# Side-chain requirements for a nanobody against nucleoid-associated protein F4X22_06985

A surface that mixes carboxylates with nonpolar side chains poses a chemical problem: a binder must cover the nonpolar groups without leaving the charged ones stripped of water and unpaired. The site considered here, on nucleoid-associated protein F4X22_06985 from Gemmatimonadota, is such a surface, formed by a helical face and an adjoining strand and loop.

The target sequence is: MQSRMSEMQEKLERETMTAASGGGMVEVTVDGQGNIKGVSIDPSAVDPEEVEMLEDLIVAAASAAQQRAKDRMESEMRQAAGGLPLPGLGNFLGRP

The starting nanobody is: AVQLQASGGGFVQPGGSLRLSCAASGFTSSFTMVGWFRQAPGKEREFVSAIFDLLDRPYYADSVKGRFTISRDNSKNTVYLQMNSLRAEDTATYYCAALEGDLSLKPEDYDYWGQGTQVTVSS

Modelled complex:
Amino acid sequence: MQSRMSEMQEKLERETMTAASGGGMVEVTVDGQGNIKGVSIDPSAVDPEEVEMLEDLIVAAASAAQQRAKDRMESEMRQAAGGLPLPGLGNFLGRP
Amino acid sequence: AVQLQASGGGFVQPGGSLRLSCAASGFTSSFTMVGWFRQAPGKEREFVSAIFDLLDRPYYADSVKGRFTISRDNSKNTVYLQMNSLRAEDTATYYCAALEGDLSLKPEDYDYWGQGTQVTVSS
């Protein structure tokens, strides 16, 4: 008995996705489950008098990276289910 | 399609006040930044103020801090710029702009632009 869900989860844990903000000044890397694996900050973004800007850049990049991981996970779950819609109200009922 | 409609410009004496409005339409659900830029004749377009949507955090150019206040009314999809203590150097065409998917204060990074509204500060 193979578990396609277990294989998918292991694959996603080994994959990373990166999103950026500020035109690349901040990059956040997450794994396929959305766990933050790294933050890269261009030194030009570091200004002690503009810390709130840097915080916002990090939030923007992290939010985008985690959304990409969420989207990737939903796509992989759909493929692991053999192309059938995953459980939801319409999918759960199995009706058109 | 996204449309930004700026209004509220006019003539005002130094020390006076104006309030600019920018109404968004076209059913955008996720601008990261919405704000204001301005351009005086013969000058490059420059940043004035913007709001970072995720944290509702305002940003201001140093030249307007303490005099201008940006705010928004999400029920009307409208962003406002209250301009107090106006000076002759504030004379410019003011543009509303929005940025999707990134955070920046640079005009070249913004995706959507409204038509300008003229602000003239003169005795």

Residues are numbered sequentially along each chain, not by an antibody convention. Every effect on binding described here rests on a computed interface score, and the structures are likewise modelled rather than measured. Each round makes one or more swaps in the working design, the best variant up to that point, and is judged against it.

Round 1. Leu103Phe, in CDR3, is far superior by the score and enters the working design. Like the leucine, the phenylalanine lies against target Met53, Asp56 and Leu57, but its backbone also hydrogen bonds to that of target Gly22. Binder Tyr59 gains a hydrogen bond to the backbone of target Met53, while binder Asp102 loses one to target Gly23. The larger ring probably fills the space between helix and loop more completely.

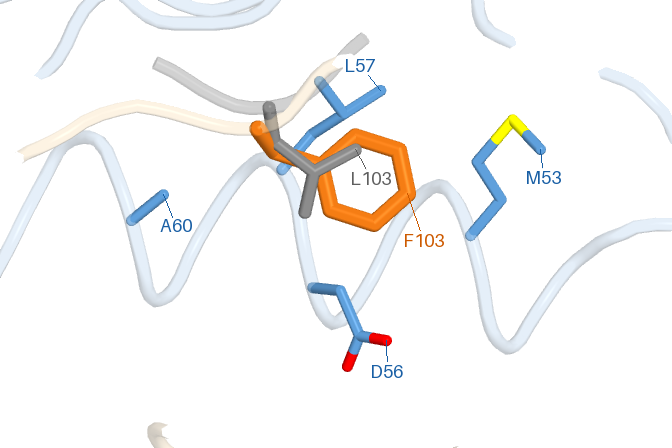
Leu103Phe, with the old side chain in gray, the new one in orange, and target Met53, Asp56, Leu57 and Ala60 in blue. Throughout, dashed lines are the polar contacts of just the one model drawn; some don't hold up in repeat predictions, and the text doesn't count them.

Round 2. Arg57Tyr, in CDR2, is computed to be strongly unfavorable, so arginine stays. Its guanidinium forms salt bridges with target Glu52, Glu55 and Asp56, which a neutral phenol cannot do. The variant cannot be placed reliably on the target, so the lost charge is an explanation inferred from the old contacts alone.

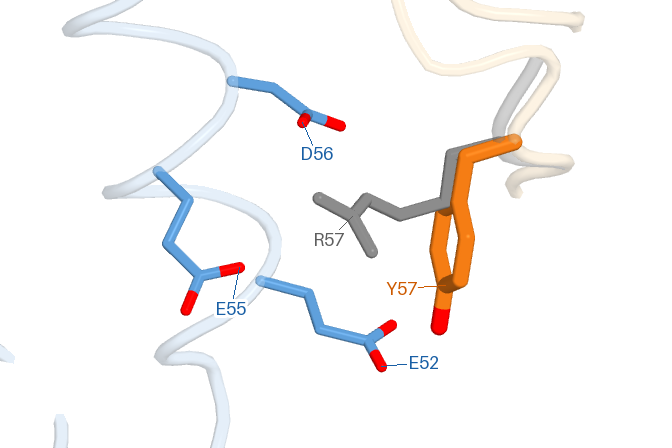
Arg57Tyr, laid onto the earlier design's pose, beside target Glu52, Glu55 and Asp56.

Round 3. Phe52Ile + Asp102Asn is inferior by the score and is set aside. In CDR2, Phe52 covers target Asp56, Val59 and Ala60, whereas isoleucine reaches only Asp56. Binder Phe31 now meets target Val59 and Ala60, and binder Leu54 leaves Val59. In CDR3, asparagine keeps the aspartate's hydrogen bond to the backbone of target Gly22. Either reduced packing or the missing charge could be responsible.

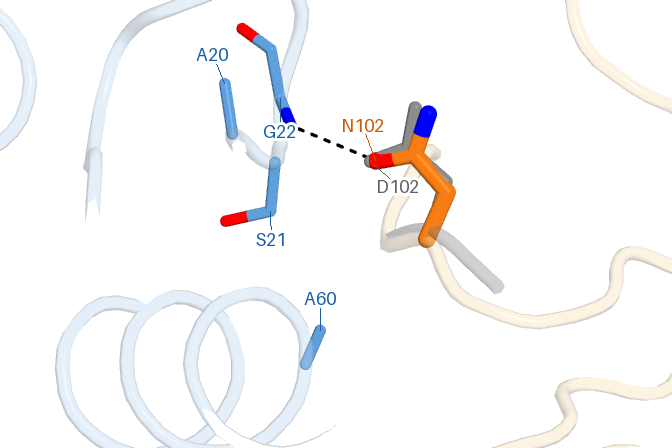
Asp102Asn, with target Ala20, Ser21, Gly22 and Ala60.

Round 4. Ser30Arg, in CDR1, leaves the score essentially unchanged and is not carried forward. Neither side chain makes a lasting contact with the target, so the added charge appears to have no partner in this setting.

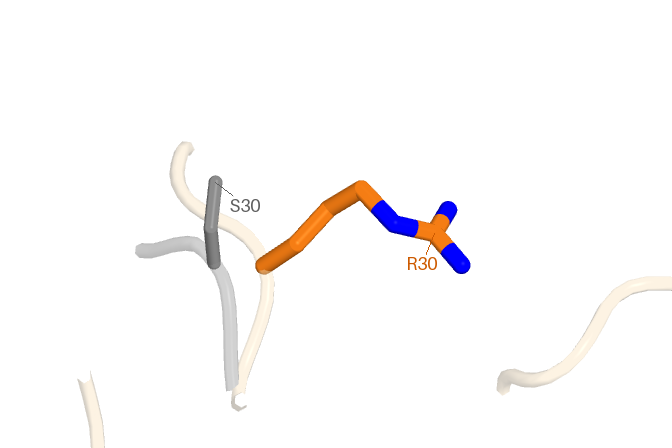
Ser30Arg, with no target residue near enough to be drawn.

Round 5. Leu55Met, in CDR2, is computed to be favorable and is adopted. Leucine touches only target Val59, while methionine extends to Asp56 as well. Its flexible, unbranched chain plausibly follows the helix surface more closely.

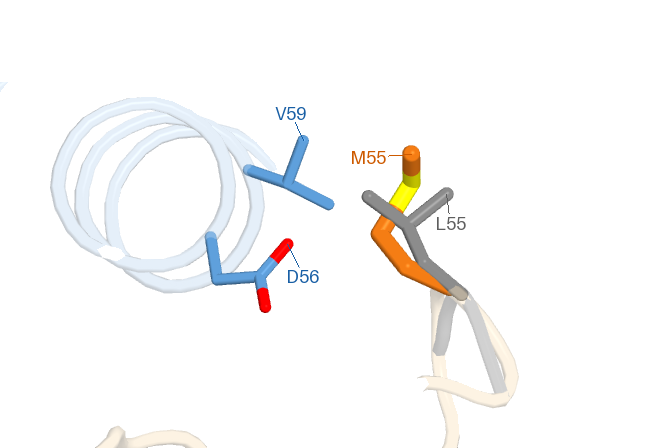
Leu55Met, beside target Asp56 and Val59.

Round 6. With Asp102Leu, the variant is far inferior by the score and is discarded. Aspartate accepts a hydrogen bond from the backbone of target Gly22, and a leucine side chain has no acceptor to offer. That loss may explain the result, although the modelled complex is too uncertain to show what leucine does instead.

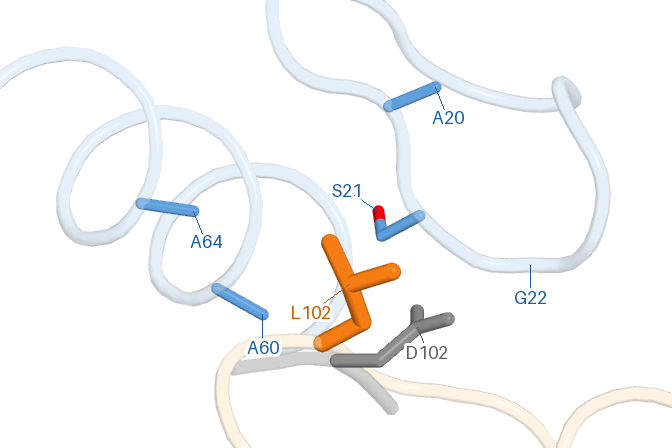
Asp102Leu, with target Ala20, Ser21, Gly22, Ala60 and Ala64.

Round 7. Ser30Arg + Gly101Leu is superior by the score, and both swaps join the working design. In CDR3, Gly101 only grazes target Ala60 and Ala64, whereas leucine rests on Ala64 and Gln67. Arg30, unlike the serine, lies along target Gln67 and forms a salt bridge with Asp71. Since arginine alone makes no difference in round 4, the leucine may contribute directly, help position the arginine, or both.

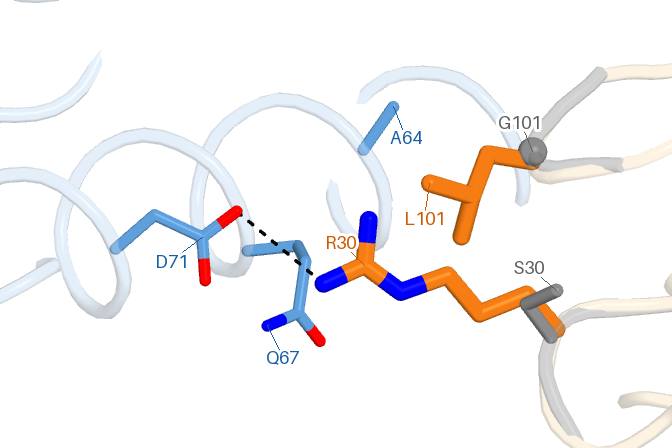
Ser30Arg + Gly101Leu, near target Ala64, Gln67 and Asp71.

Round 8. Asp102Phe is computed to be highly unfavorable and is not kept. The ring lies against target Ala20 and Ser21, and binder Phe103 gains a backbone hydrogen bond to Ser21, but the aspartate's bond to target Gly22 disappears. Added nonpolar contact seems a poor exchange for a polar partner to this loop.

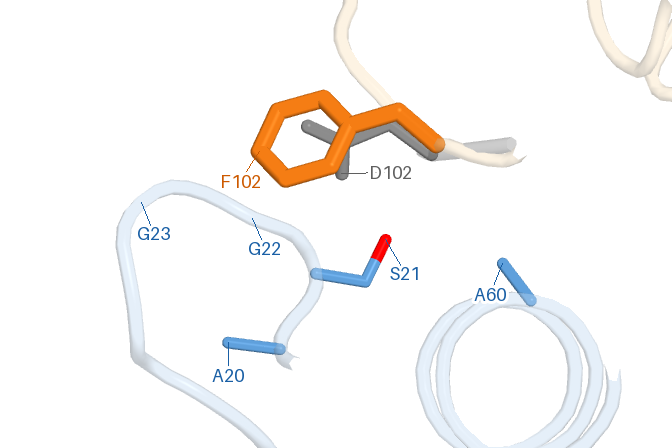
Asp102Phe, with target Ala20, Ser21, Gly22, Gly23 and Ala60.

Round 9. Asp102Pro is inferior by the score, leaving aspartate in place. Proline touches target Ser21, Ala60 and Ala64 but makes no bond to Gly22. Binder Arg30 also loses target Gln67 and Asp71, and binder Arg57 loses its hydrogen bond to the backbone of target Glu52. The constrained backbone may shift how the whole nanobody sits.

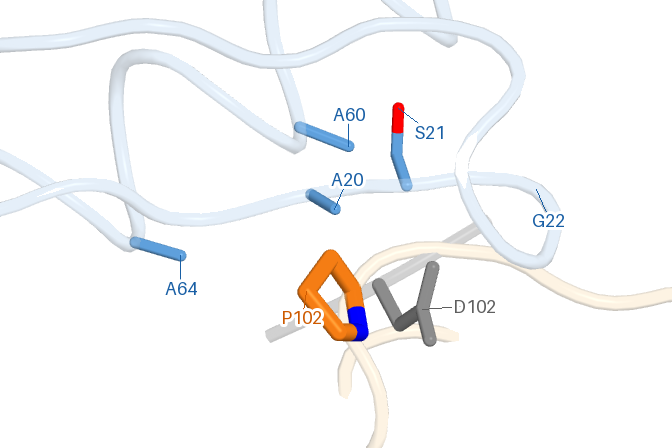
Asp102Pro, among target Ala20, Ser21, Gly22, Ala60 and Ala64.

Round 10. The pair Leu54Thr + Asp102Glu is computed to be strongly unfavorable, and neither swap is retained. In CDR2, threonine preserves the leucine's contact with target Val59. Glutamate keeps the bond to target Gly22 and adds contact with Ser21. The contacts therefore do not explain the decline, which cannot be assigned to either swap.

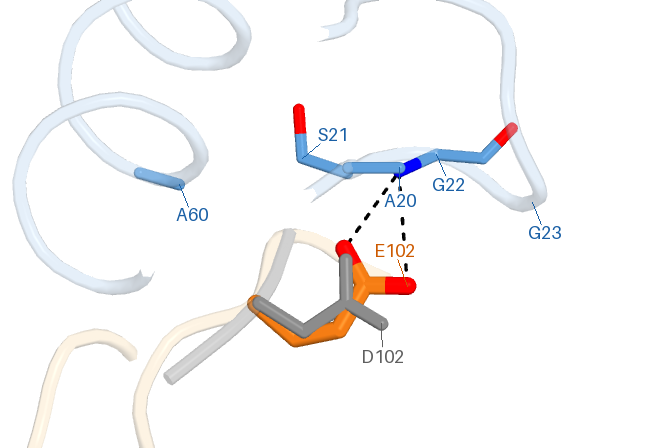
Asp102Glu, beside target Ala20, Ser21, Gly22, Gly23 and Ala60.

Round 11. Arg57Lys is far inferior by the score and is rejected. Arginine pairs with target Glu52, Glu55 and Asp56 and hydrogen bonds to the Glu52 backbone, whereas lysine keeps only the packing and salt bridge with Glu52. Binder Met55 and Tyr59 also cease to pack against target Asp56. Positive charge alone appears insufficient, probably because the broad guanidinium can span carboxylates that a compact ammonium group cannot.

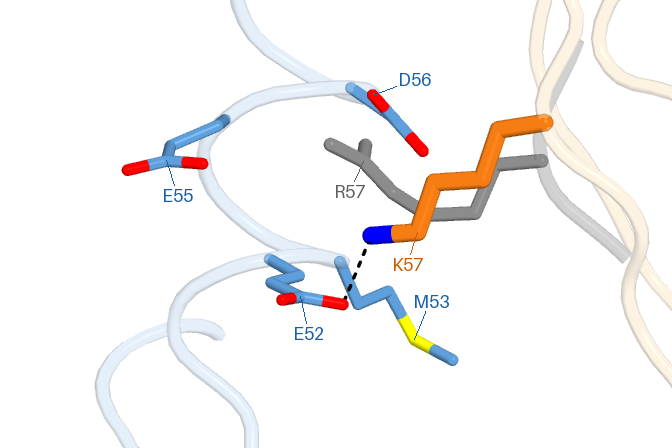
Arg57Lys, with target Glu52, Met53, Glu55 and Asp56.

Round 12. Phe52Tyr is computed to be unfavorable, so phenylalanine remains. Tyrosine covers the same target residues, Asp56, Val59 and Ala60, and adds a hydrogen bond to the Ala60 backbone. No lost contact accounts for the result, though removing water from the hydroxyl may cost more than the new bond returns.

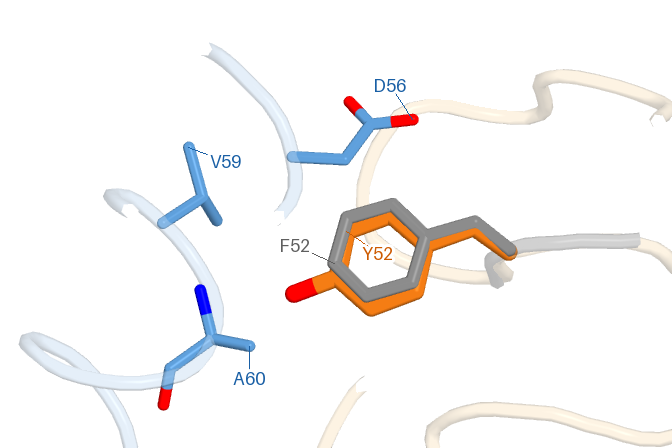
Phe52Tyr, beside target Asp56, Val59 and Ala60.

Round 13. Phe103Ile gives a variant much inferior by the score, and it is dropped. Isoleucine retains target Asp56 and Leu57 and reaches Ala60, but gives up Met53 and the backbone bond with Gly22. Binder Asp102 and Leu105 pick up target Ser21 and Met53, respectively, while binder Arg30 loses its partners and Arg57 its bond to the backbone of target Glu52. Together with round 1, this suggests that a flat ring seats the interface better than a branched aliphatic chain.

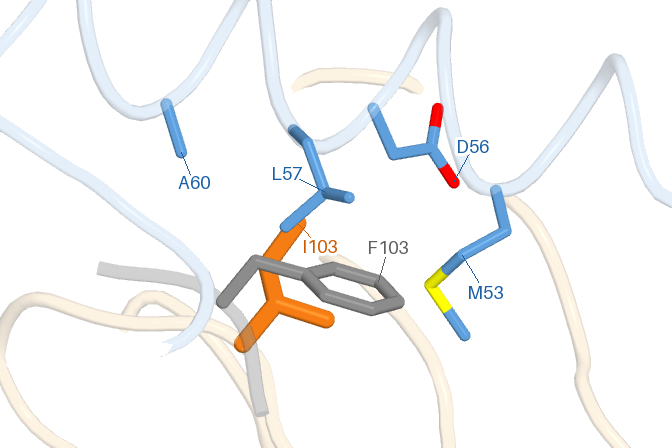
Phe103Ile, with target Met53, Asp56, Leu57 and Ala60.

Round 14. Phe103Arg is computed to be very unfavorable, and the working design is unchanged. No dependable binding geometry emerges for this variant. Although target Asp56 is nearby, a charged group is presumably ill suited to replace a ring that also covers nonpolar Met53 and Leu57.

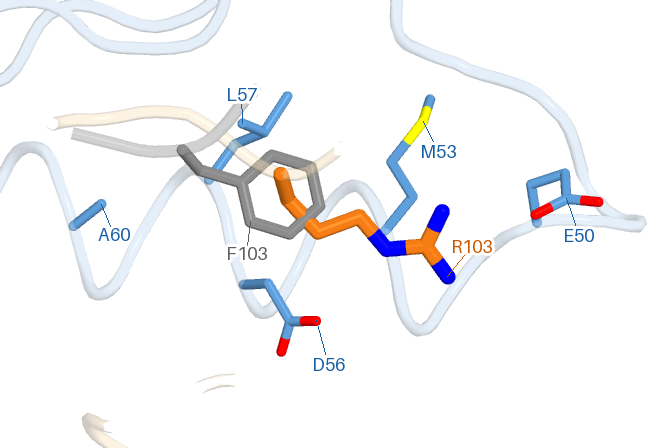
Phe103Arg, with target Glu50, Met53, Asp56, Leu57 and Ala60.

Round 15. Phe52His is inferior by a wide margin in the score and is not adopted. Histidine keeps target Asp56 and Val59 but loses Ala60, while binder Leu101 gains contact with target Ser63. The smaller, more polar ring is probably a poorer cover for this largely nonpolar patch.

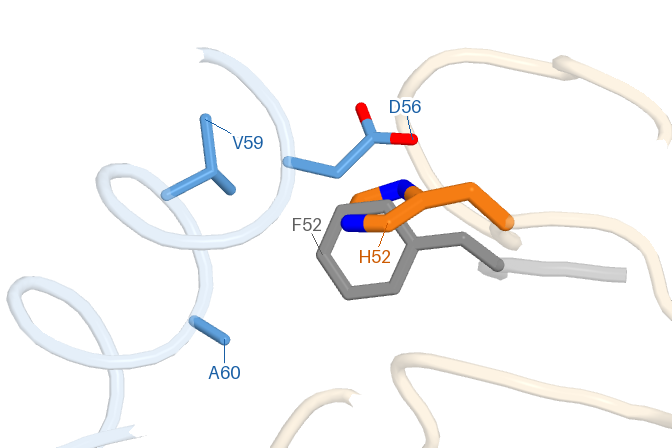
Phe52His, near target Asp56, Val59 and Ala60.

Round 16. Arg30Gly + Asp102Gly is computed to be strongly unfavorable and is set aside. Gly30 has no persistent contact to replace those with target Gln67 and Asp71, and Gly102 merely brushes target Ala60 instead of bonding to Gly22. Both losses may matter, as may greater loop flexibility, but their shares cannot be separated.

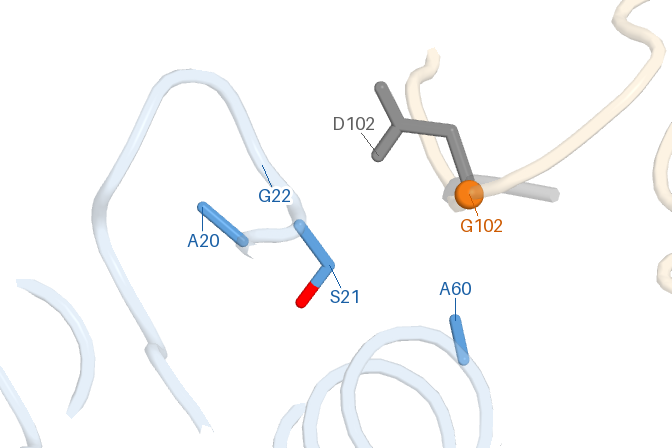
Asp102Gly, with target Ala20, Ser21, Gly22 and Ala60.

Round 17. Arg57Tyr, the swap of round 2 applied to the present working design, is inferior by the score, and arginine is retained. Tyrosine touches only target Glu52, without the arginine's salt bridges or its bond to the backbone, and binder Tyr59 no longer packs against target Asp56. The decline is smaller than in round 2 but again suggests that the acidic cluster prefers guanidinium.

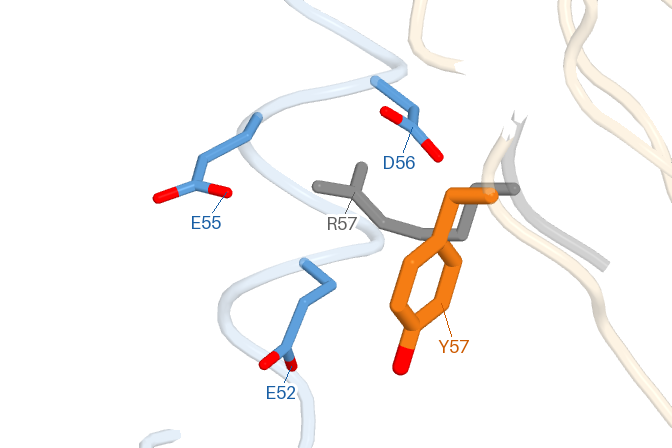
Arg57Tyr, beside target Glu52, Glu55 and Asp56.

The best design overall is that of round 7, which carries Ser30Arg + Leu55Met + Gly101Leu + Leu103Phe. It is far superior to the start by the score, and its interface is predicted with confidence.

Its sequence is: AVQLQASGGGFVQPGGSLRLSCAASGFTSRFTMVGWFRQAPGKEREFVSAIFDLMDRPYYADSVKGRFTISRDNSKNTVYLQMNSLRAEDTATYYCAALELDFSLKPEDYDYWGQGTQVTVSS

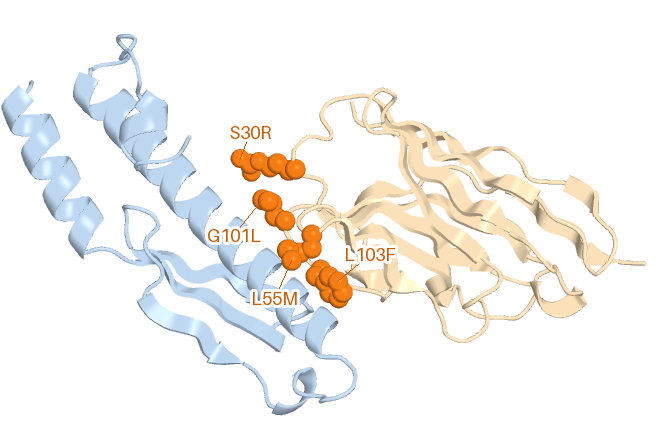
The final complex, with the target in pale blue, the binder in pale orange, and the side chains that differ from the start as orange spheres.

For this target, the predictions favor nonpolar aromatic rings on the helix, flanked by closely matched polar groups. Binder position 103 is best served by phenylalanine against target Met53, Asp56 and Leu57, and position 52 by phenylalanine over target Asp56, Val59 and Ala60. Arginine is preferred at binder position 57, spanning target Glu52, Glu55 and Asp56, and aspartate at 102, bonded to the backbone of target Gly22. Binder Met55 extends the packing, and Arg30 with Leu101, supported only as a pair, carries the interface to target Ala64, Gln67 and Asp71. Binder Leu54 and Tyr59 also touch the helix, although no swap isolates their contributions.

The predictions disfavor polar rings at binder position 52, lysine or tyrosine at 57, nonpolar residues at 102, and branched aliphatic side chains or arginine at 103. At these positions, a swap that conserves charge or adds a hydrogen bond can still weaken predicted binding.